# Nanobody design against a Lysobacter PqqD family protein

This site asks a binder to handle two kinds of chemistry at once. A strand offers backbone groups that need hydrogen-bond partners, while the neighbouring helices present greasy side chains mixed with polar and charged ones. The target is a PqqD family protein from Lysobacter daejeonensis, and the binder is a 119-residue nanobody. All structures and binding effects here, however plausible, are computed rather than measured.

Target sequence: MASNAHLSPDVRMQVTGTESVLLDLRSERYFGLNAVGTRVWQLLTANPSLQAAHQAVLQEYEVGADQLAQDMLTLVAQLAEAGLLTLDA

Starting nanobody: QVQLQESGGGLVQAGGSLRLSCAASGSSFSGLEVGWYRQAPGKLRELVAAITSKGSTRYADSVKGRFTISRDNAKNTVYLQMNSLKAEDTAVYYCNAQEYGVLMFELYWGQGTQVTVSS

Backbone model:
């Protein structure tokens, strides 16, 4: 979680309750994010630090730190593969 | 991936009711979370209601108290009962299913089912 994640500027988000739908304007593909995924995306909009996002979600949710870190790495890999963010090396 | 088919849309007057169906074919439908989404002209698609594999439900604030999502696992079908319909409910309605607990999933859309609410 030491990396920064830079969200694509071409993504539009519609939030419903705690969940969201993303539209990538370049590919015209749609994605759903659950509550935790939505919160991670929102945190990264304000601060690209994955470590900061991880700590913020730990304070907001009753989750295990290791499980959350794995879920966030999976999420970030999926978002990067879809072209919705890029990671610093 | 499970194949889903939406049905039950139509033209209805404001204050009326419709029941939408999302029927699954192919492999396992049990264990999946199913969501109903809608897209009004000129807007992004939004989640309207969802039901987990265990039957827990959630709703957009704009439809709470008017819409009810339910599932019948014996028929591999999820329903959206829409009561007290308003003009702003006019949209194409889509269903999607995904594995429980995933943070992100791609939404693949079929043709959907059109709901038109007239005054």
């Amino acid at each position: 979680m030491a990396s920064n994640a830079h969200l694509s500027p071409d993504v539009r988000m519609q939030v419903t309750g705690t969940e969201s739908v993303l539209l990538d304007l370049r590919s015209e593909r749609y994605f759903g994010l659950n509550a935790v995924g939505t919160r991670v995306w929102q945190l990264l909009t304000a601060n690209p630090s994955l470590q900061a996002a991880h700590q913020a979600v730990l304070q907001e949710y009753e989750v295990g730190a290791d499980q959350l870190a794995q879920d966030m790495l999976t999420l970030v890999a999926q978002l990067a593969e879809a072209g919705l963010l890029t990671l610093d090396a | 991936q499970v194949q889903l088919q939406e049905s039950g849309g139509g033209l209805v007057q404001a204050g009326g009711s419709l029941r939408l169906s999302c029927a699954a074919s192919g492999s396992s439908f049990s264990g999946l979370e199913v969501g109903w989404y809608r897209q009004a002209p000129g807007k992004l698609r939004e989640l309207v209601a969802a039901i987990t594999s265990k039957g827990s439900t959630r709703y957009a604030d704009s439809v709470k108290g008017r819409f009810t999502i339910s599932r019948d696992n014996a028929k591999n079908t999820v329903y959206l009962q829409m009561n007290s319909l308003k003009a702003e409910d006019t949209a194409v309605y889509y269903c999607n299913a995904q594995e429980y607990g995933v943070l992100m999933f791609e939404l693949y859309w079929g043709q959907g089912t059109q709901v038109t609410v007239s005054s």

Numbering is sequential along each chain and follows no antibody scheme. Initially, the nanobody's CDR3 loop runs along target residues Tyr30 to Asn34 and reaches the helix carrying Asp71 and Leu75, with further contacts from CDR2 and the framework. Each candidate edits the baseline, the best nanobody so far. Edited positions lie in CDR3 unless noted.

## 1. E106I and L107M

Binder Glu106 forms a salt bridge with target Arg29 and rests on Phe31. Binder Leu107 touches target Val21, Tyr30, Phe31 and Gly32, with a backbone hydrogen bond to Tyr30. E106I and L107M, applied together, yield a looser predicted binder. No reliable binding arrangement emerges. Isoleucine cannot form the salt bridge, a plausible cost, though the more flexible methionine may also contribute.

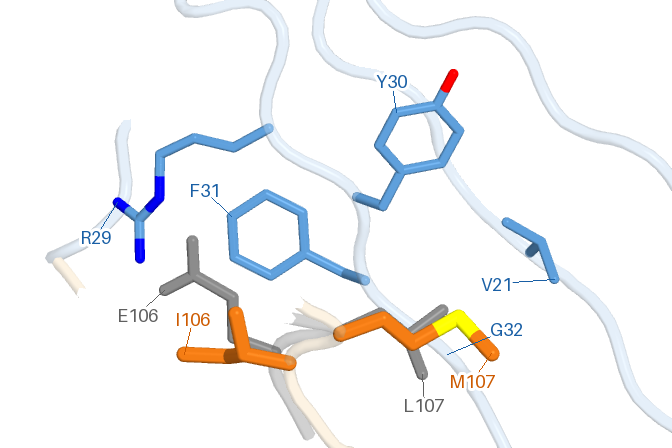
L107M and E106I near target Arg29, Tyr30 and Phe31, with old side chains gray, new ones orange and target residues blue. Only one of the repeated predictions is pictured each time, with dashes for its possible hydrogen bonds; only those that persist from model to model count as bonds in the text.

## 2. F105Y and E106D

Binder Phe105 lies against target Gly32, their backbones hydrogen-bonded, and Glu106 pairs with target Arg29. The F105Y and E106D edits compromise predicted affinity. The model cannot place this candidate with confidence. Both changes are chemically modest, an added hydroxyl and a shorter acid, and there are no dependable contacts to show which matters.

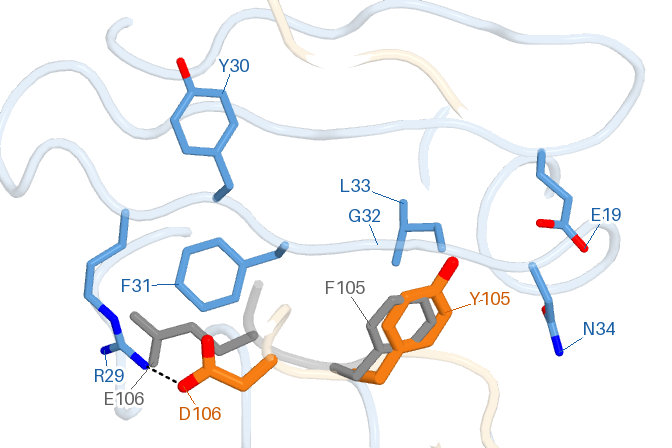
F105Y and E106D beside target Arg29, Phe31 and Gly32.

## 3. R58K and L107A

Binder Arg58, in CDR2, makes a salt bridge with target Glu19, while Leu107 covers the target strand around Tyr30. For the R58K and L107A variant, predicted affinity falls relative to the baseline. The binding geometry is uncertain. Lysine keeps the charge but alanine gives up most of leucine's nonpolar surface, so lost packing is a possible cause.

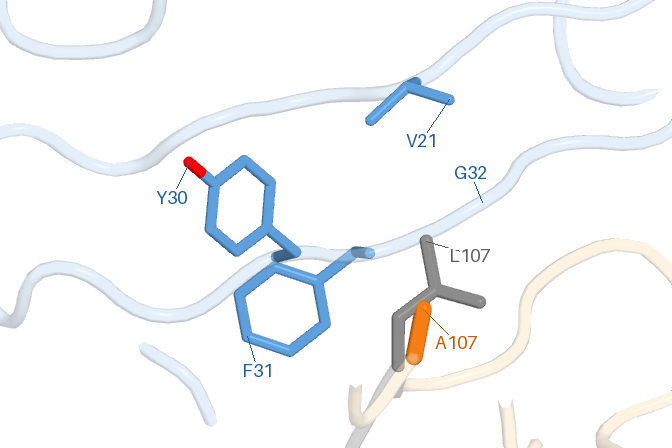
L107A with target Val21, Tyr30, Phe31 and Gly32.

## 4. G101Y and L107I

Binder Gly101 only grazes target Asn34, and Leu107 spans target Val21 and Tyr30 to Gly32. The predicted affinity of the G101Y and L107I variant, set against the baseline, comes out far ahead. This candidate becomes the baseline.

Tyr101 lies against target Gln78. Ile107 keeps leucine's backbone bond and its contacts, apart from Gly32. The nanobody also shifts: its Val102 meets target Asp71 and Thr74, and its Gln1 meets Arg29. Binder Tyr37 and Gln39 let go of the target, and binder Glu33 leaves the like-charged target Glu19. Extra helix coverage, relief of that repulsion and isoleucine's preference for extended backbone could all help, but the edits cannot be credited separately.

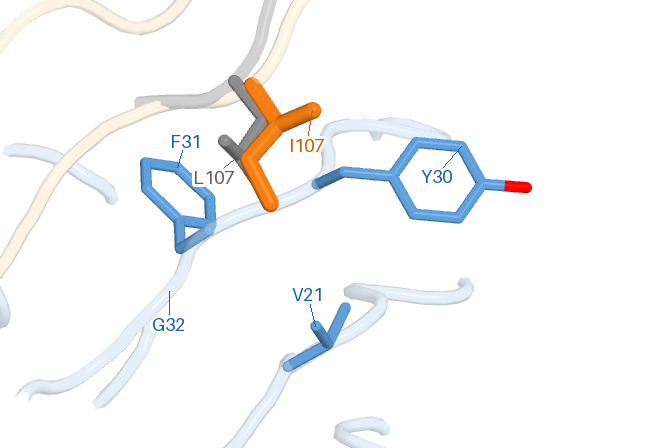
L107I against target Val21, Tyr30, Phe31 and Gly32.

## 5. L103T and I107V

Binder Leu103 nestles among target Asn34, Val36, Asp71 and Leu75, and bonds to the Asn34 backbone. Binder Ile107 touches target Val21, Tyr30 and Phe31. Predicted affinity after L103T and I107V stands far below that of the baseline. The complex is not confidently modelled. Both replacements are smaller and threonine is polar, which may weaken two nonpolar contact points at once.

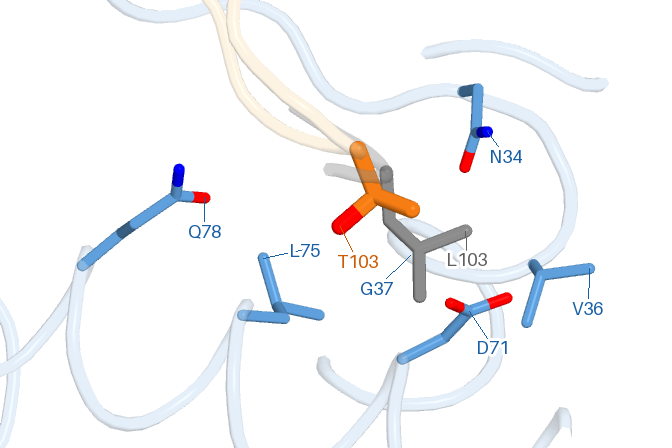
L103T among target Asn34, Val36, Asp71 and Leu75.

## 6. M104I and I107D

Binder Met104 reaches between target Phe31 on the strand and Leu75, Gln78 and Leu79 on the helix. Binder Ile107 sits over target Val21, Tyr30 and Phe31. Basically, M104I with I107D pushes predicted binding sharply downward. No trustworthy placement results. Aspartate brings charge to a largely nonpolar patch, and branched isoleucine may lack methionine's reach.

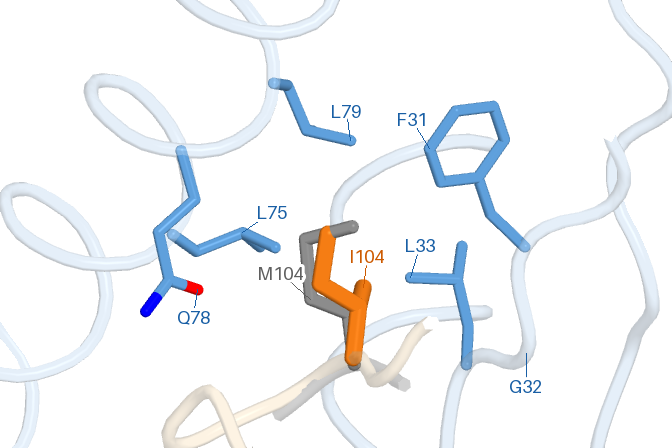
M104I near target Phe31, Leu75, Gln78 and Leu79.

## 7. Y101N and L103I

Binder Tyr101 leans on target Gln78, and Leu103 occupies the spot beside target Val36 and Leu75. Y101N and L103I, applied to the baseline, yield a much looser predicted binder. Asn101 finds no lasting partner. Ile103 keeps the backbone bond but misses target Val36, and binder Val102 loses target Thr74 and a backbone hydrogen bond to Gln78. Binder Met104 gains target Leu33, but the weakened hold on the helix probably outweighs that.

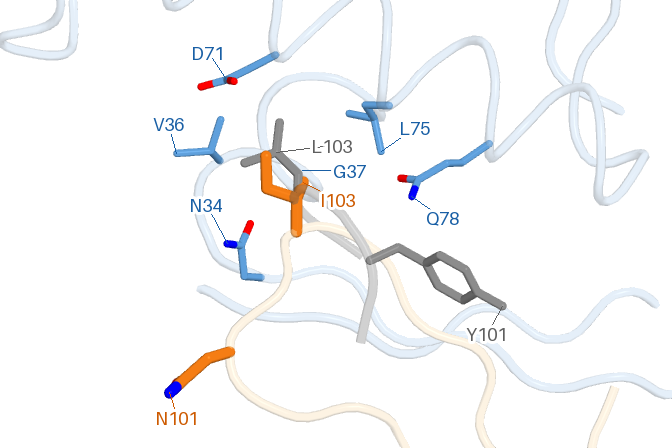
L103I and Y101N with target Asn34, Val36, Leu75 and Gln78.

## 8. V102L and E106S

Binder Val102 touches target Asp71 and Thr74, and its backbone bonds to Gln78. Binder Glu106 pairs with target Arg29. The V102L and E106S edits severely compromise predicted affinity. The model settles on no convincing complex. Serine removes the countercharge for Arg29, and leucine may be too bulky against the helix, although neither explanation is tested alone.

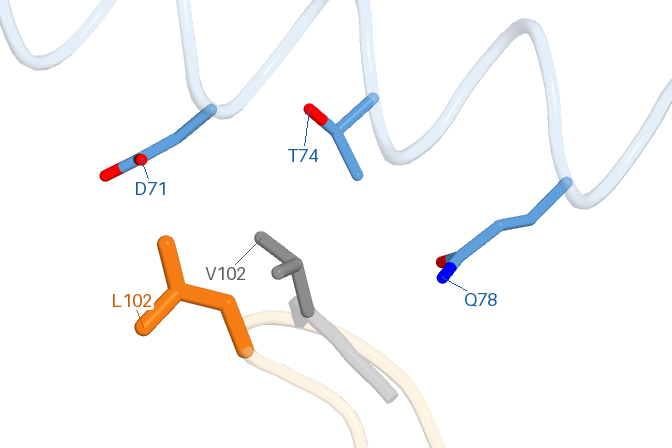
V102L beside target Asp71, Thr74 and Gln78.

## 9. L103M and I107V

Binder Leu103 contacts target Asn34, Val36, Asp71 and Leu75, while Ile107 contacts target Val21, Tyr30 and Phe31. For the L103M and I107V variant, predicted affinity falls steeply. Met103 keeps leucine's partners and adds target Gly37 and Met72, and binder Trp109 picks up target Tyr30. However, Val107 retains only Tyr30, and binder Val102 loses its bond to target Gln78. Thinner coverage of the strand may be the cost, and new contacts elsewhere need not repay it.

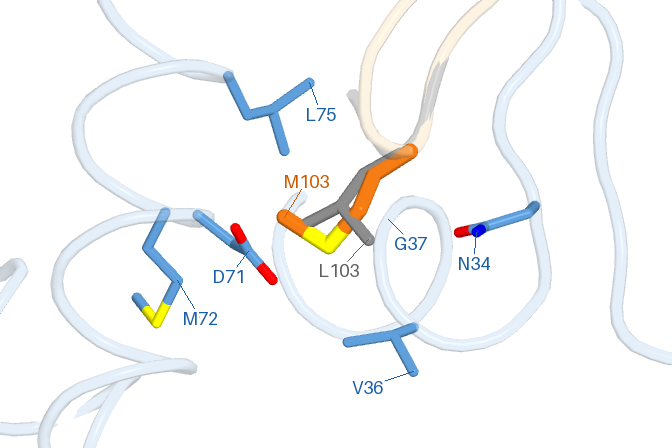
L103M among target Val36, Gly37, Met72 and Leu75.

## 10. E106Y and I107F

Binder Glu106 and Ile107 together cover target Arg29, Tyr30 and Phe31. The predicted affinity of the E106Y and I107F variant comes out far behind the baseline. Its position on the target is unresolved. The salt bridge is no longer possible, and two adjacent rings may crowd the backbone pairing at Tyr30.

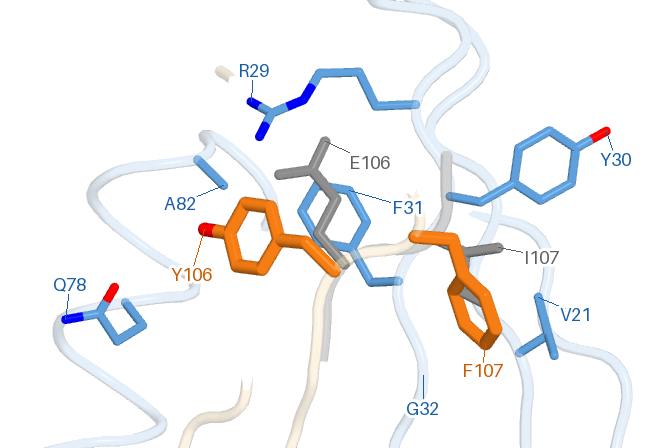
I107F and E106Y near target Val21, Arg29, Tyr30 and Phe31.

## 11. L103F and M104V

Binder Leu103 and Met104 both touch target Leu75, with the first extending to Val36 and the second to Phe31 and Leu79. Predicted affinity after L103F and M104V stands far below that of the baseline. No dependable structure emerges. Both residues stay hydrophobic, which suggests that shape matters: phenylalanine may be too broad, valine too short, or both.

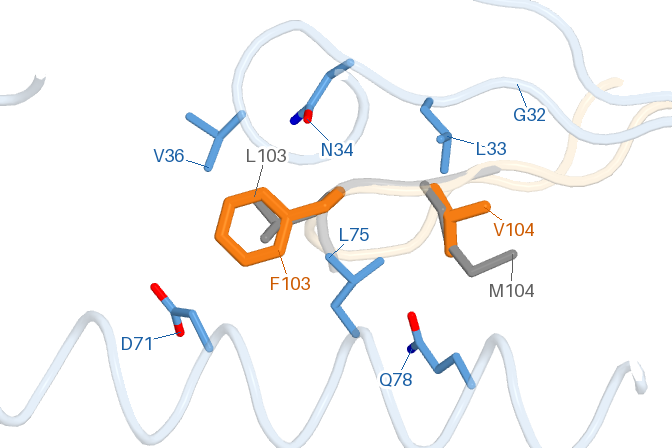
L103F and M104V with target Asn34, Val36, Leu75 and Gln78.

## 12. L103G and F105K

Binder Leu103 sits between target Asn34 and Leu75, and Phe105 pairs with target Gly32. Basically, L103G with F105K pushes predicted binding downward. Gly103 merely brushes target Leu33, Asn34 and Leu75, and binder Val102 loses target Asp71. Lys105 preserves both the Gly32 contact and its backbone bond, so the missing leucine is the likelier cause. The contacts do not explain why this drop is smaller than in candidates with gentler edits at 103.

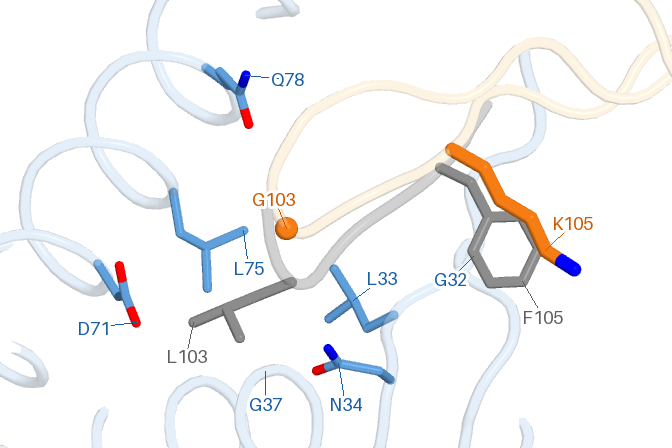
L103G and F105K near target Gly32, Leu33, Asn34 and Leu75.

## 13. F105K and E106D

Binder Phe105 pairs with target Gly32, and Glu106 engages target Arg29 and Phe31. F105K and E106D, applied together, yield a looser predicted binder. Both new residues keep these interactions, including the salt bridge. Elsewhere, binder Trp109 gains target Tyr30, while Val102 loses target Thr74 and its bond to Gln78. The shorter acid may tug the loop away from the helix, though the local contacts give no clear explanation.

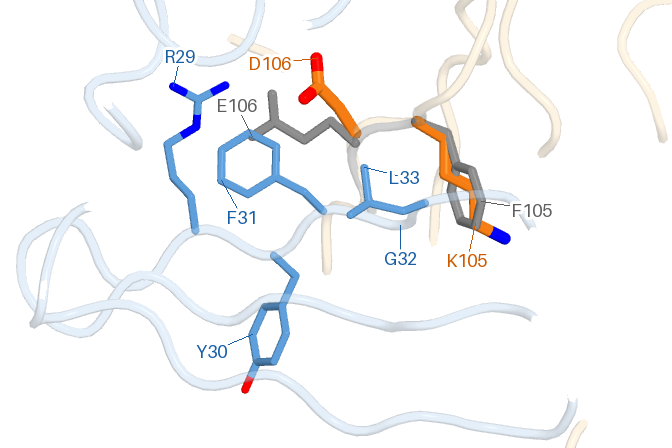
E106D and F105K along target Arg29, Phe31 and Gly32.

## 14. Y101F and F105K

Binder Tyr101 rests on target Gln78, and Phe105 on target Gly32. The Y101F and F105K edits boost predicted affinity, and this candidate becomes the baseline.

Phe101 still meets Gln78, and Lys105 keeps the contact and backbone bond with Gly32, so the contacts do not explain the gain. The tyrosine hydroxyl appears dispensable, as does the ring at 105. Because F105K also appears in candidates 12 and 13, their losses more likely reflect the accompanying edits.

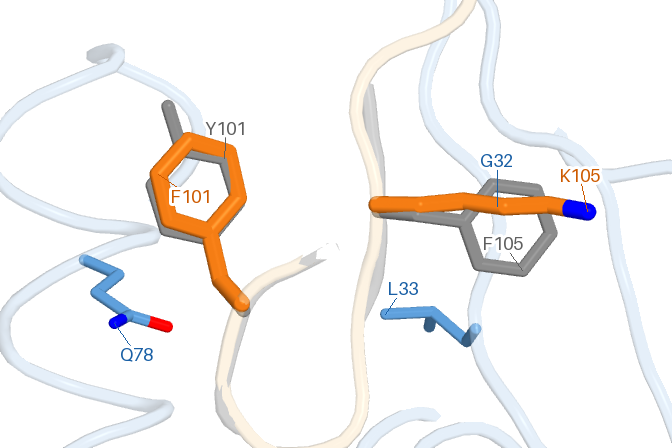
F105K and Y101F with target Gly32, Leu33 and Gln78.

## 15. F101Y and L103N

Binder Phe101 touches target Gln78, while Leu103 touches target Asn34, Val36, Asp71 and Leu75. For the F101Y and L103N variant, predicted affinity falls relative to the baseline. Tyr101 keeps Gln78. Asn103 adds a hydrogen bond to Asn34 but loses Val36 and Asp71. The polar bond seems a poor trade for leucine's packing, although restoring the tyrosine may cost something too.

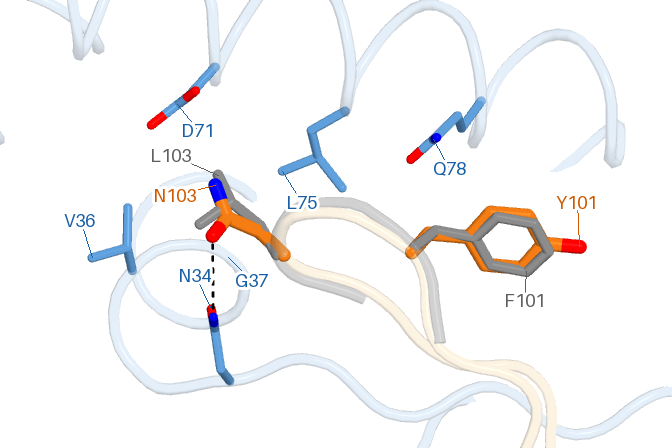
L103N and F101Y beside target Asn34, Val36, Leu75 and Gln78.

## 16. L103R and E106L

Binder Leu103 lies beside target Val36 and Leu75, and Glu106 pairs with target Arg29. The predicted affinity of the L103R and E106L variant comes out far behind the baseline. The nanobody binds in a different arrangement. Arg103 reaches target Glu62 and Val63 and makes backbone-mediated bonds with Asn34 and Asp71, while Leu106 moves onto target Leu75, Gln78 and Leu79. Exchanging the charged and greasy positions apparently upsets the loop's alignment with the strand.

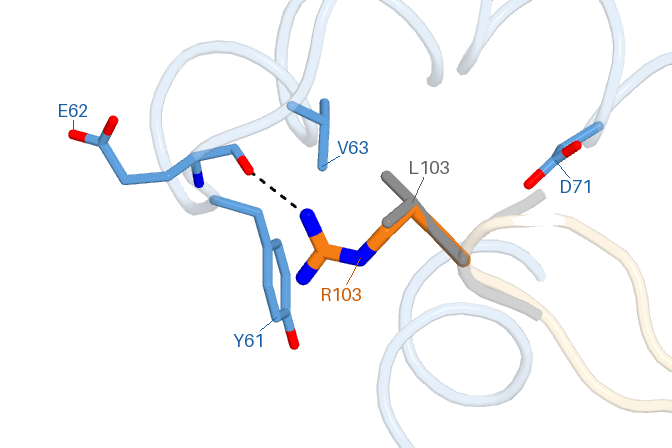
L103R near target Tyr61, Glu62, Val63 and Asp71, with the old binder laid onto the new pose.

## 17. E106L and I107V

Binder Glu106 bridges to target Arg29, and Ile107 rests on target Tyr30 and Phe31 in this baseline. Predicted affinity after E106L and I107V stands far below that of the baseline. The model offers no credible placement. Removing the charge while trimming its neighbour probably loosens this end of the loop, consistent with the other candidates carrying either edit.

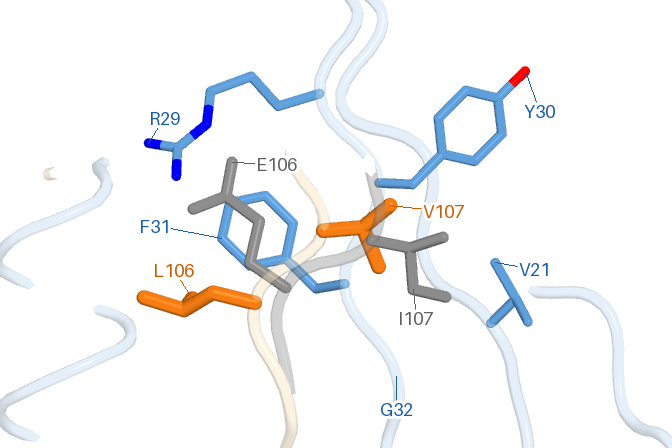
I107V and E106L near target Arg29, Tyr30 and Phe31.

## 18. V102T and K105Y

Binder Val102 touches target Asp71 and Thr74, and Lys105 pairs with target Gly32. Basically, V102T with K105Y pushes predicted binding downward. Thr102 keeps Asp71 but loses Thr74, while Tyr105 maintains the Gly32 interactions. Swapping a methyl for a hydroxyl may weaken the helix contact, but the return of a ring at 105 could share the blame.

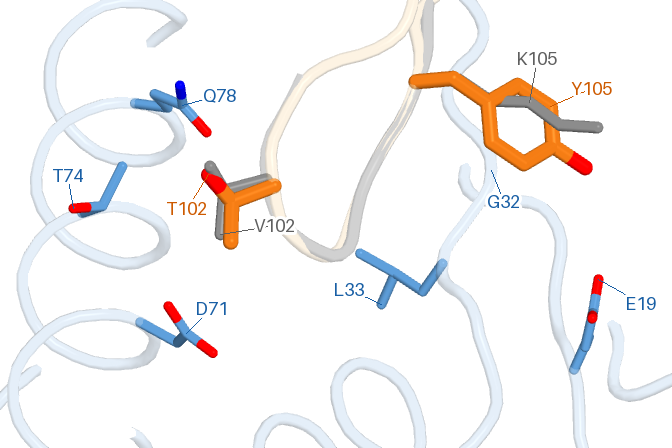
V102T and K105Y with target Gly32, Asp71 and Thr74.

## 19. M104V and E106V

Binder Met104 contacts target Phe31, Leu75, Gln78 and Leu79, and Glu106 engages target Arg29 and Phe31. M104V and E106V, applied to the baseline, yield a much looser predicted binder. Val104 reaches only target Leu33 and Leu75, and Val106 keeps Phe31 without the salt bridge. Binder Gln1 also loses target Arg29, and the contacts of binder residues 101 to 103 rearrange. The valines seem to provide neither the reach nor the charge that suits these positions.

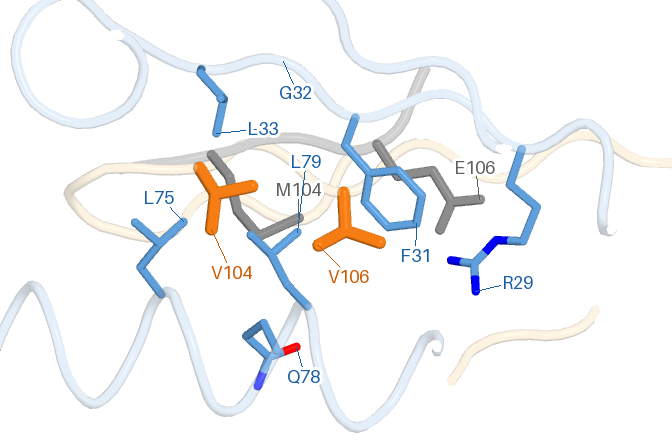
M104V and E106V with target Arg29, Phe31, Leu33 and Leu75.

## The best design

Candidate 14 is the best overall, carrying G101F, F105K and L107I relative to the start. Its predicted binding is far better than that of the starting nanobody, and its interface is confidently modelled.

Final sequence: QVQLQESGGGLVQAGGSLRLSCAASGSSFSGLEVGWYRQAPGKLRELVAAITSKGSTRYADSVKGRFTISRDNAKNTVYLQMNSLKAEDTAVYYCNAQEYFVLMKEIYWGQGTQVTVSS

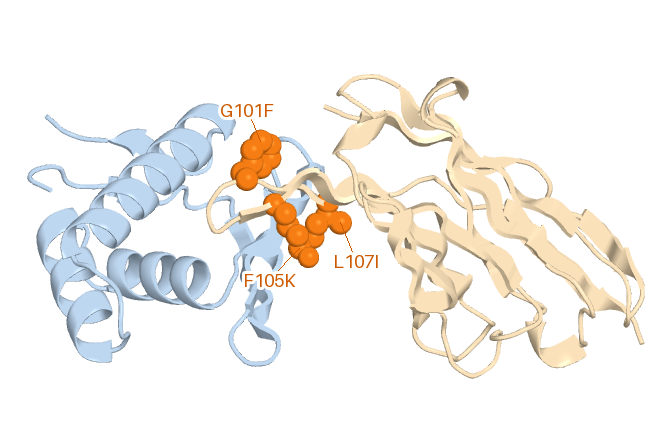
The whole final complex, with the target pale blue, the binder pale orange and side chains that differ from the start shown as orange spheres.

## What this target wants

The predictions favor a CDR3 that pairs with the target backbone while covering the adjacent helix. Binder positions 103, 105 and 107 hydrogen-bond to target Asn34, Gly32 and Tyr30, respectively, and framework Gln1 and Trp109 add contacts with target Arg29 and Tyr30. Every candidate carries two edits, so individual preferences remain inferences.

On the helix side, the favored binder has an aromatic ring at 101 against target Gln78 and a compact valine at 102 against Asp71 and Thr74. Leucine at 103 fits beside target Val36 and Leu75, and a long, flexible methionine at 104 spans Phe31 to Leu79. Along the strand, the predictions favor glutamate at 106 for target Arg29 and isoleucine at 107 over Tyr30 and Phe31. Position 105 seems to work mainly through its backbone and accommodates lysine.

The predictions argue against removing or shortening the acid at 106, putting short branched residues at 104, shrinking, enlarging or charging 107, and replacing Leu103, even with another hydrophobic residue.